Client: The target is a glycosyltransferase from Alphaproteobacteria, possibly just one domain of it. Where does the binder sit?

Consultant: On a surface of helix, strand and loop, where exposed hydrophobic side chains lie between charged ones. Every structure and binding outcome here is a computational estimate, and none has been measured.

Client: Here is the target sequence: MQRTLVIMVKEPHPGRVKTRLGRDIGMVGAAWWFRHQTRSLIRRLRDPRWQVVLAVSPDREGVLSRVWPADLPRAPQGRGDLGDRMGRMLRDAPKGPVCLIGADIPGITKAHIAGAFKALGPAQMVFGPAPDGGYWLVGAQRYGALPRGLFCDVRWSTEHALADTLASIPGCRVTLLEPLRDVDTVADLHG

And here is the starting design, a 63-residue minibinder: MVDYEEFGASKEEMKEFEEIMKERYPKIKNFKKYLRKYAKYAKKNGEKPSLFKAFLFYYNLYR

Predicted structure:
């Protein structure tokens, strides 16, 4: 089955991306860094073993954007909170196993993505934990419907996001991957 | 006649979808025809239609 890597990307507007970093180095500089890192991440993760799809935000501006490669399929994330958007992408990705990542973690490699898809062989879902209590990756095997209740009652933007997500899918066979960290502050640029 | 409820989307979401697709992809001359082609493709592949898939379908027609 065709493997799909969905990369969630946001238009890199000053003051709307990486605002904590922007307070340290300027909002224009943070947006430029985010644009650069996101473009680099997209290029680095293109591989014949999976089809890259860009899930863009905001809906209209992201679809029309000239920031991202024009040759990659793209679609808007849609309305709703993070759970609504991720659930839509996991449900509606092209047929086959799907992995979904954000663009905030510059350390993601092809080996990380390949490992996630390999773990989806025996696991129904996989998660890549982040140290802040969220996750850098969620993947689904998709031989059947997604677990009912997935993303229900999750406290987004808190240290509880991964734990709440796991609680939303009791009985699901889950594998946790190695942790990776986001870049949010000037200190993170050195780590 | 396009059945918006098959996509699991509101009328407002379908209108926004149409406007965005026409602006981004001017090769789509007849939006109803695009949706019918997508619906046929989804049926052939055993997939339920959705807006996310309908956006991606362009890359199957115009690669």

How do they meet?

Consultant: The binder's first helix lies against the target's R60, V63 and L64. Its third helix covers the target's P73, A75, P76 and P94, and a binder loop reaches the target's D92.

Client: The first step is Y59->F in the binder's third helix, where the tyrosine rests on the target's L72 and P73. What happens?

Consultant: Predicted binding is stronger, so F59 is carried forward. It covers the same residues, and the binder's F52 picks up the target's R88. A leucine and proline surface may simply favor a ring with no hydroxyl to accommodate.

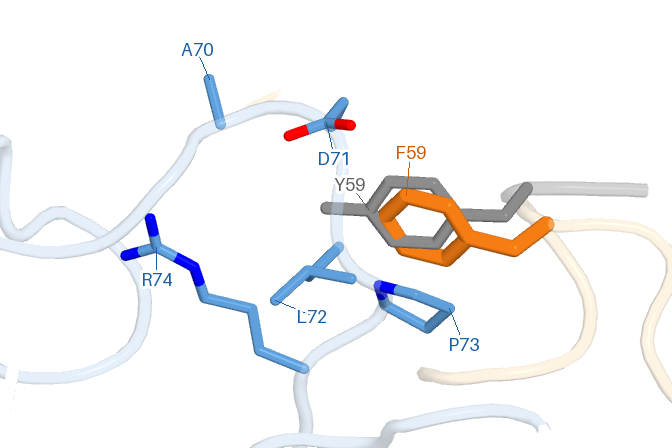
Y59->F beside the target's L72 and P73, with the old side chain gray, the new one orange and target residues blue. Each close-up shows one of several predicted models, with close polar atoms joined by dashes; the discussion ignores those that don't recur across predictions.

Client: Next is F55->Y in the same helix. The phenylalanine lies against the target's V63, A75 and P76.

Consultant: The modelled interaction gets stronger, and Y55 joins the running best. The ring keeps its partners, with no hydrogen bond evident for the hydroxyl. Elsewhere, the binder's S50 shifts its hydrogen bond to the backbone of the target's D92, and the binder's E13 loses a salt bridge to the target's R79. These contacts don't clearly explain the gain.

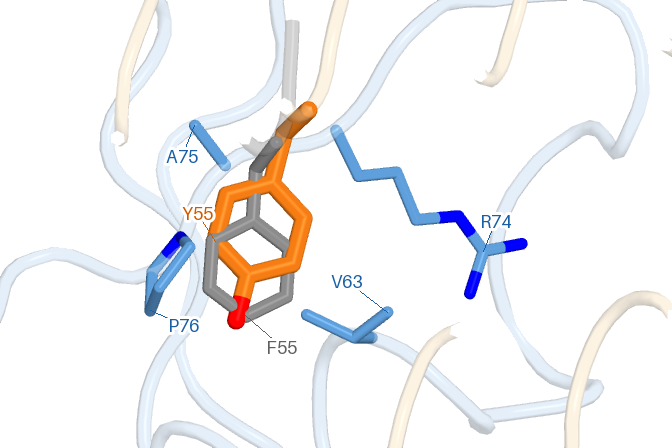
F55->Y with the target's V63, A75 and P76.

Client: What about R24->K with S50->N? R24, in the first helix, hydrogen-bonds to the target's V63 backbone, touches L64 and sits near the like-charged R74. S50, in the loop, bonds to the target's D92 backbone.

Consultant: The pair is predicted to bind more tightly, and both substitutions stay. K24 and N50 preserve those contacts, though the binder's K53 loses a bond to the D92 backbone. The new side chains may fit their backbone partners better, but neither can be credited alone.

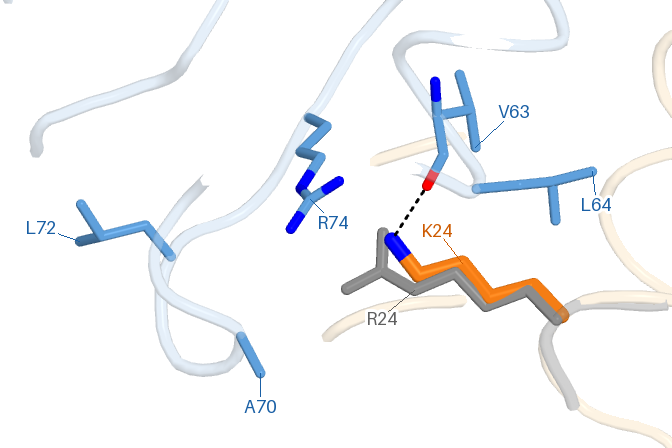
R24->K near the target's V63, L64 and R74.

Client: Now E16->Q with F59->L. E16, in the first helix, is near the target's negative D59, while the binder's F59 now touches the target's D71, L72 and P73.

Consultant: This step is expected to reduce affinity, so the running best stands. Q16 removes the like-charge pairing but only grazes the target, and L59 reaches the same residues as the ring did. Leucine may cover them less fully, although either substitution could be responsible.

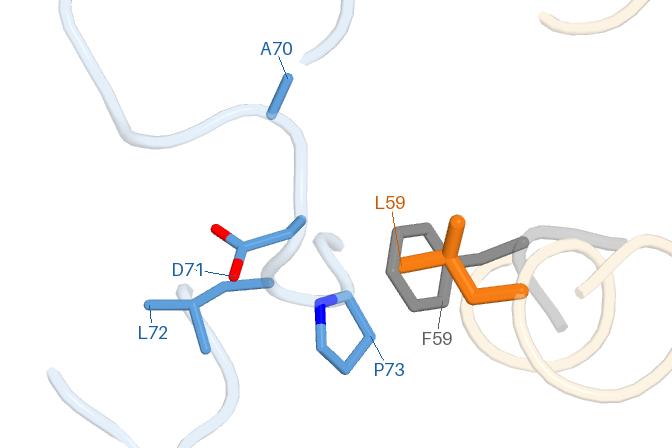
F59->L against the target's D71, L72 and P73.

Client: And I20->N? That first-helix isoleucine nestles against the target's R60, V63 and L64.

Consultant: It is predicted to be harmful and is dropped. Asparagine hydrogen-bonds to R60 and still touches V63, but lets go of L64. The new bond probably cannot repay the cost of placing a polar amide on a hydrophobic patch.

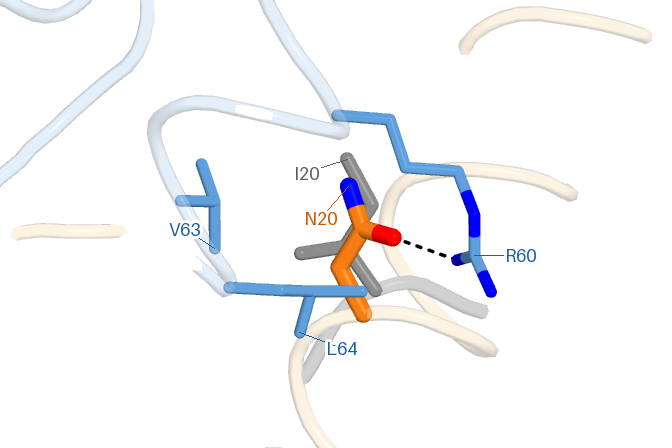
I20->N among the target's R60, V63 and L64.

Client: In the binder's third helix, K53 leans on the target's A93 and P94. How does K53->I fare?

Consultant: Predicted binding is weaker, so lysine stays. Isoleucine retains P94 but loses A93. A shorter, branched side chain seems less able to stretch along this loop.

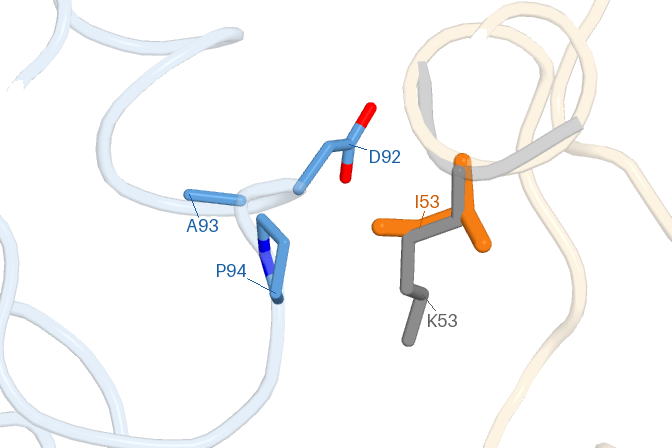
K53->I beside the target's D92, A93 and P94.

Client: What about K53->Q, starting from that same lysine on A93 and P94?

Consultant: That is predicted to be harmless, but brings no gain and isn't adopted. Glutamine touches both residues and hydrogen-bonds to the backbone of the target's D92 and A93. Alongside the isoleucine result, this suggests that a flexible side chain with a polar tip matters more than positive charge.

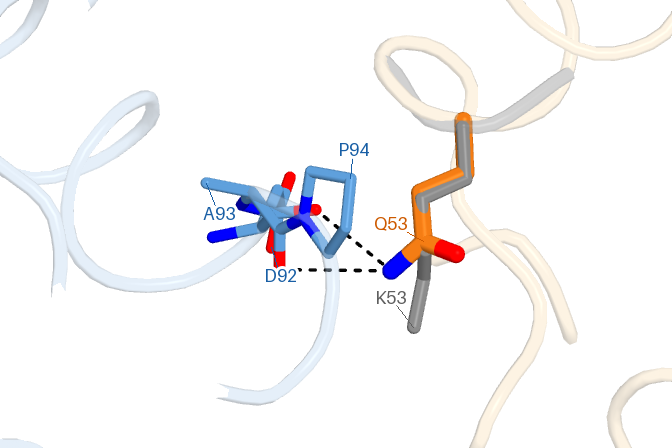
K53->Q with the target's D92, A93 and P94.

Client: The next step pairs N50->G with F59->Y. N50 bonds to the target's D92 backbone, and F59 covers its D71, L72 and P73.

Consultant: The modelled interaction gets much weaker, and neither is kept. Glycine all but loses D92, while tyrosine keeps the ring contacts and adds a bond to the D71 backbone. Tyrosine was already less favored here in the first step, and glycine may add to the cost by giving up a hydrogen bond and loosening the loop. Their shares can't be separated.

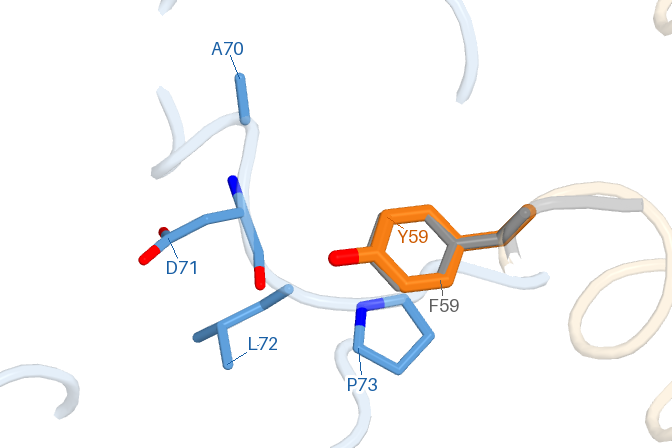
F59->Y next to the target's D71, L72 and P73.

Client: The binder's F52, in the third helix, sits among the target's V53, A75, M89, D92, A93 and P94. What does F52->M do?

Consultant: Predicted binding is essentially unchanged, and F52 remains. Methionine holds all those partners except P94. This largely hydrophobic hollow appears to accept a bulky nonpolar side chain with or without a ring.

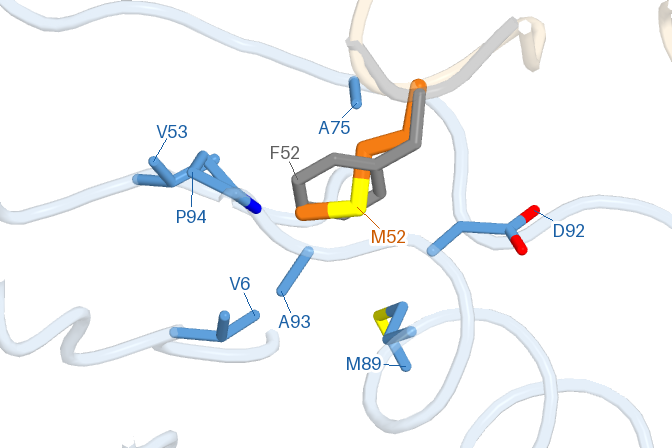
F52->M surrounded by the target's V53, A75, M89, A93 and P94.

Client: Then N50->S with Y55->H? The asparagine bonds to the target's D92 backbone, and the tyrosine spans its V63, A75 and P76.

Consultant: That design is predicted to bind more weakly and is set aside. Serine keeps the backbone bond, but histidine no longer reaches V63, and the binder's I20 slips off the target's L64. A smaller, more polar ring may bridge this surface poorly, though the return to serine could also contribute.

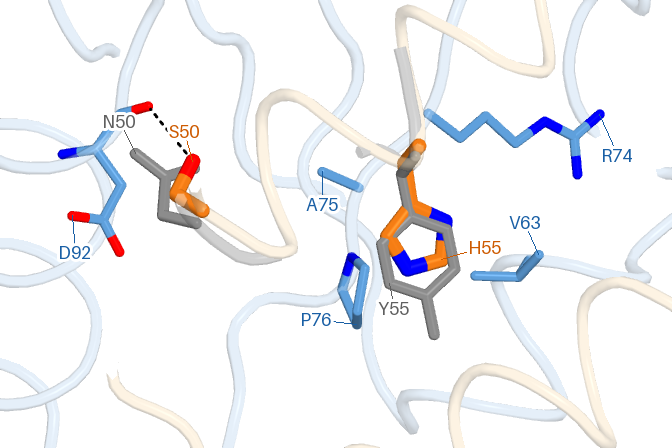
Y55->H and N50->S with the target's V63, A75, P76 and D92.

Client: How about F59->W, replacing the ring on the target's D71, L72 and P73?

Consultant: Affinity is expected to stay about level, so the running best keeps phenylalanine. Tryptophan meets the same residues. There seems to be room for a larger ring, but no additional partner for it.

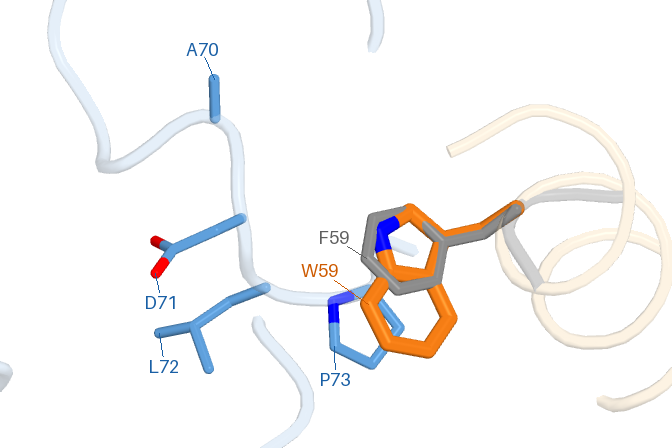
F59->W over the target's D71, L72 and P73.

Client: E23, in the binder's first helix, forms a salt bridge with the target's R60 and touches L64. What follows from E23->L?

Consultant: The substitution is predicted to be neutral and isn't carried forward. Leucine keeps L64 and gives up the salt bridge. That bridge may be worth little in competition with water, or hydrophobic packing may make up for it.

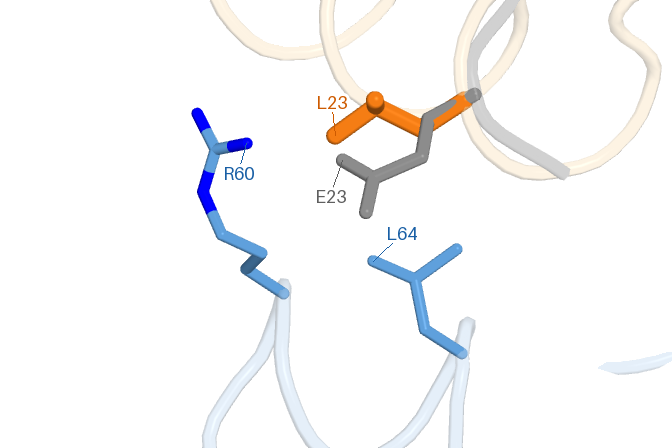
E23->L near the target's R60 and L64.

Client: In that helix again, take E13->R with E16->I. E13 has no lasting target contact, and E16 sits near the target's D59.

Consultant: Together they are expected to reduce affinity, so both glutamates stay. R13 makes a salt bridge with D59 but also approaches the target's positive R88, while I16 finds no steady partner. Repulsion or an exposed hydrophobic side chain could outweigh the new bridge, and the blame can't be divided.

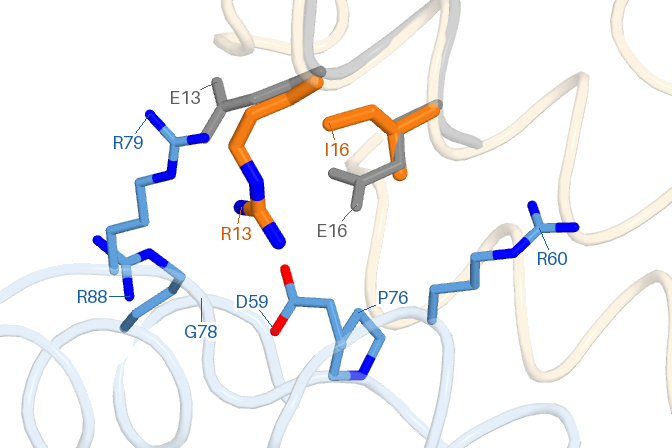
E13->R and E16->I near the target's D59, R79 and R88.

Client: And K24->I? The lysine bonds to the target's V63 backbone and touches L64, close to R74.

Consultant: Predicted binding is far weaker, and K24 is retained. Isoleucine merely brushes V63 and L64, and the binder's N50 also loses its bond to the target's D92 backbone. Lysine and arginine can both reach the V63 carbonyl and donate a hydrogen bond, which isoleucine cannot. That bond likely matters more than escaping the charge of R74.

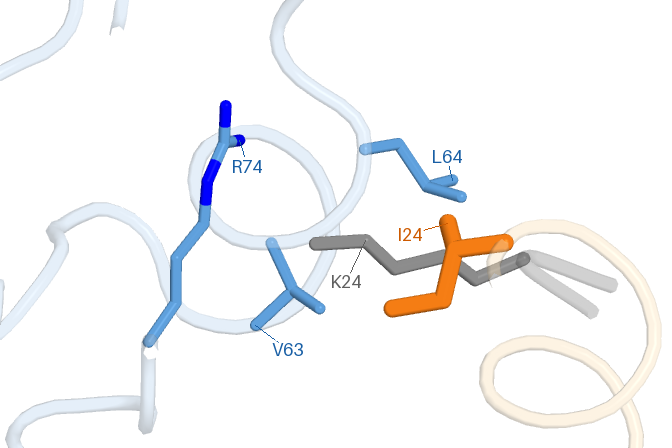
K24->I with the target's V63, L64 and R74.

Client: What does F59->Q do to the design, given that the ring rests on the target's D71, L72 and P73?

Consultant: The modelled interaction weakens sharply, so F59 stays. Glutamine keeps P73 and bonds to the R74 backbone, but leaves D71 and L72. The binder's I20 and Y55 also lose the target's L64 and V63, respectively. A broad nonpolar face here probably helps seat the wider interface.

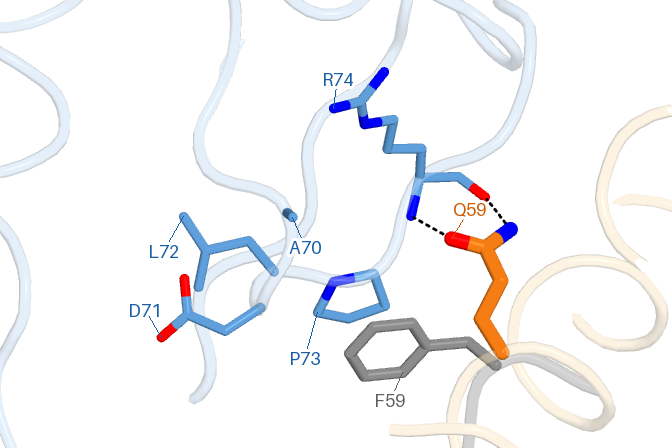
F59->Q beside the target's L72, P73 and R74.

Client: Which design comes out best overall?

Consultant: The one carrying R24->K, S50->N, F55->Y and Y59->F. It is predicted to bind much more tightly than the start, with a confidently modelled interface.

Its sequence is: MVDYEEFGASKEEMKEFEEIMKEKYPKIKNFKKYLRKYAKYAKKNGEKPNLFKAYLFYFNLYR

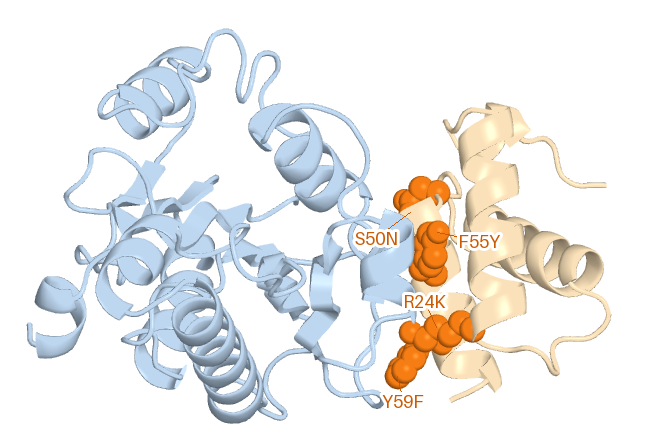
The final complex, with the target pale blue, the binder pale orange and the side chains that differ from the start as orange spheres.

Client: So what does this target want from a binder?

Consultant: The predictions favor a hydrophobic center with hydrogen bonds to the target's backbone at its edges. In the center, binder position 20 suits isoleucine against the target's V63 and L64, and 52 takes phenylalanine or methionine near its M89. Position 55 favors tyrosine across the target's V63, A75 and P76, and 59 favors phenylalanine or tryptophan on its L72 and P73. The binder's L56 also packs here, but was never varied.

At the edges, they favor lysine at binder position 24 for the target's V63 backbone and asparagine at 50 for its D92 backbone, a pair adopted together. Position 53 accepts lysine or glutamine, and the salt bridge from 23 looks dispensable.

They argue against polar amides at 20 or 59 and isoleucine at 24 or 53. Glycine at 50, histidine at 55 and replacements for E16 look unpromising too, though each was seen only alongside another substitution. On this surface, a new hydrogen bond is not predicted to make up for lost hydrophobic packing.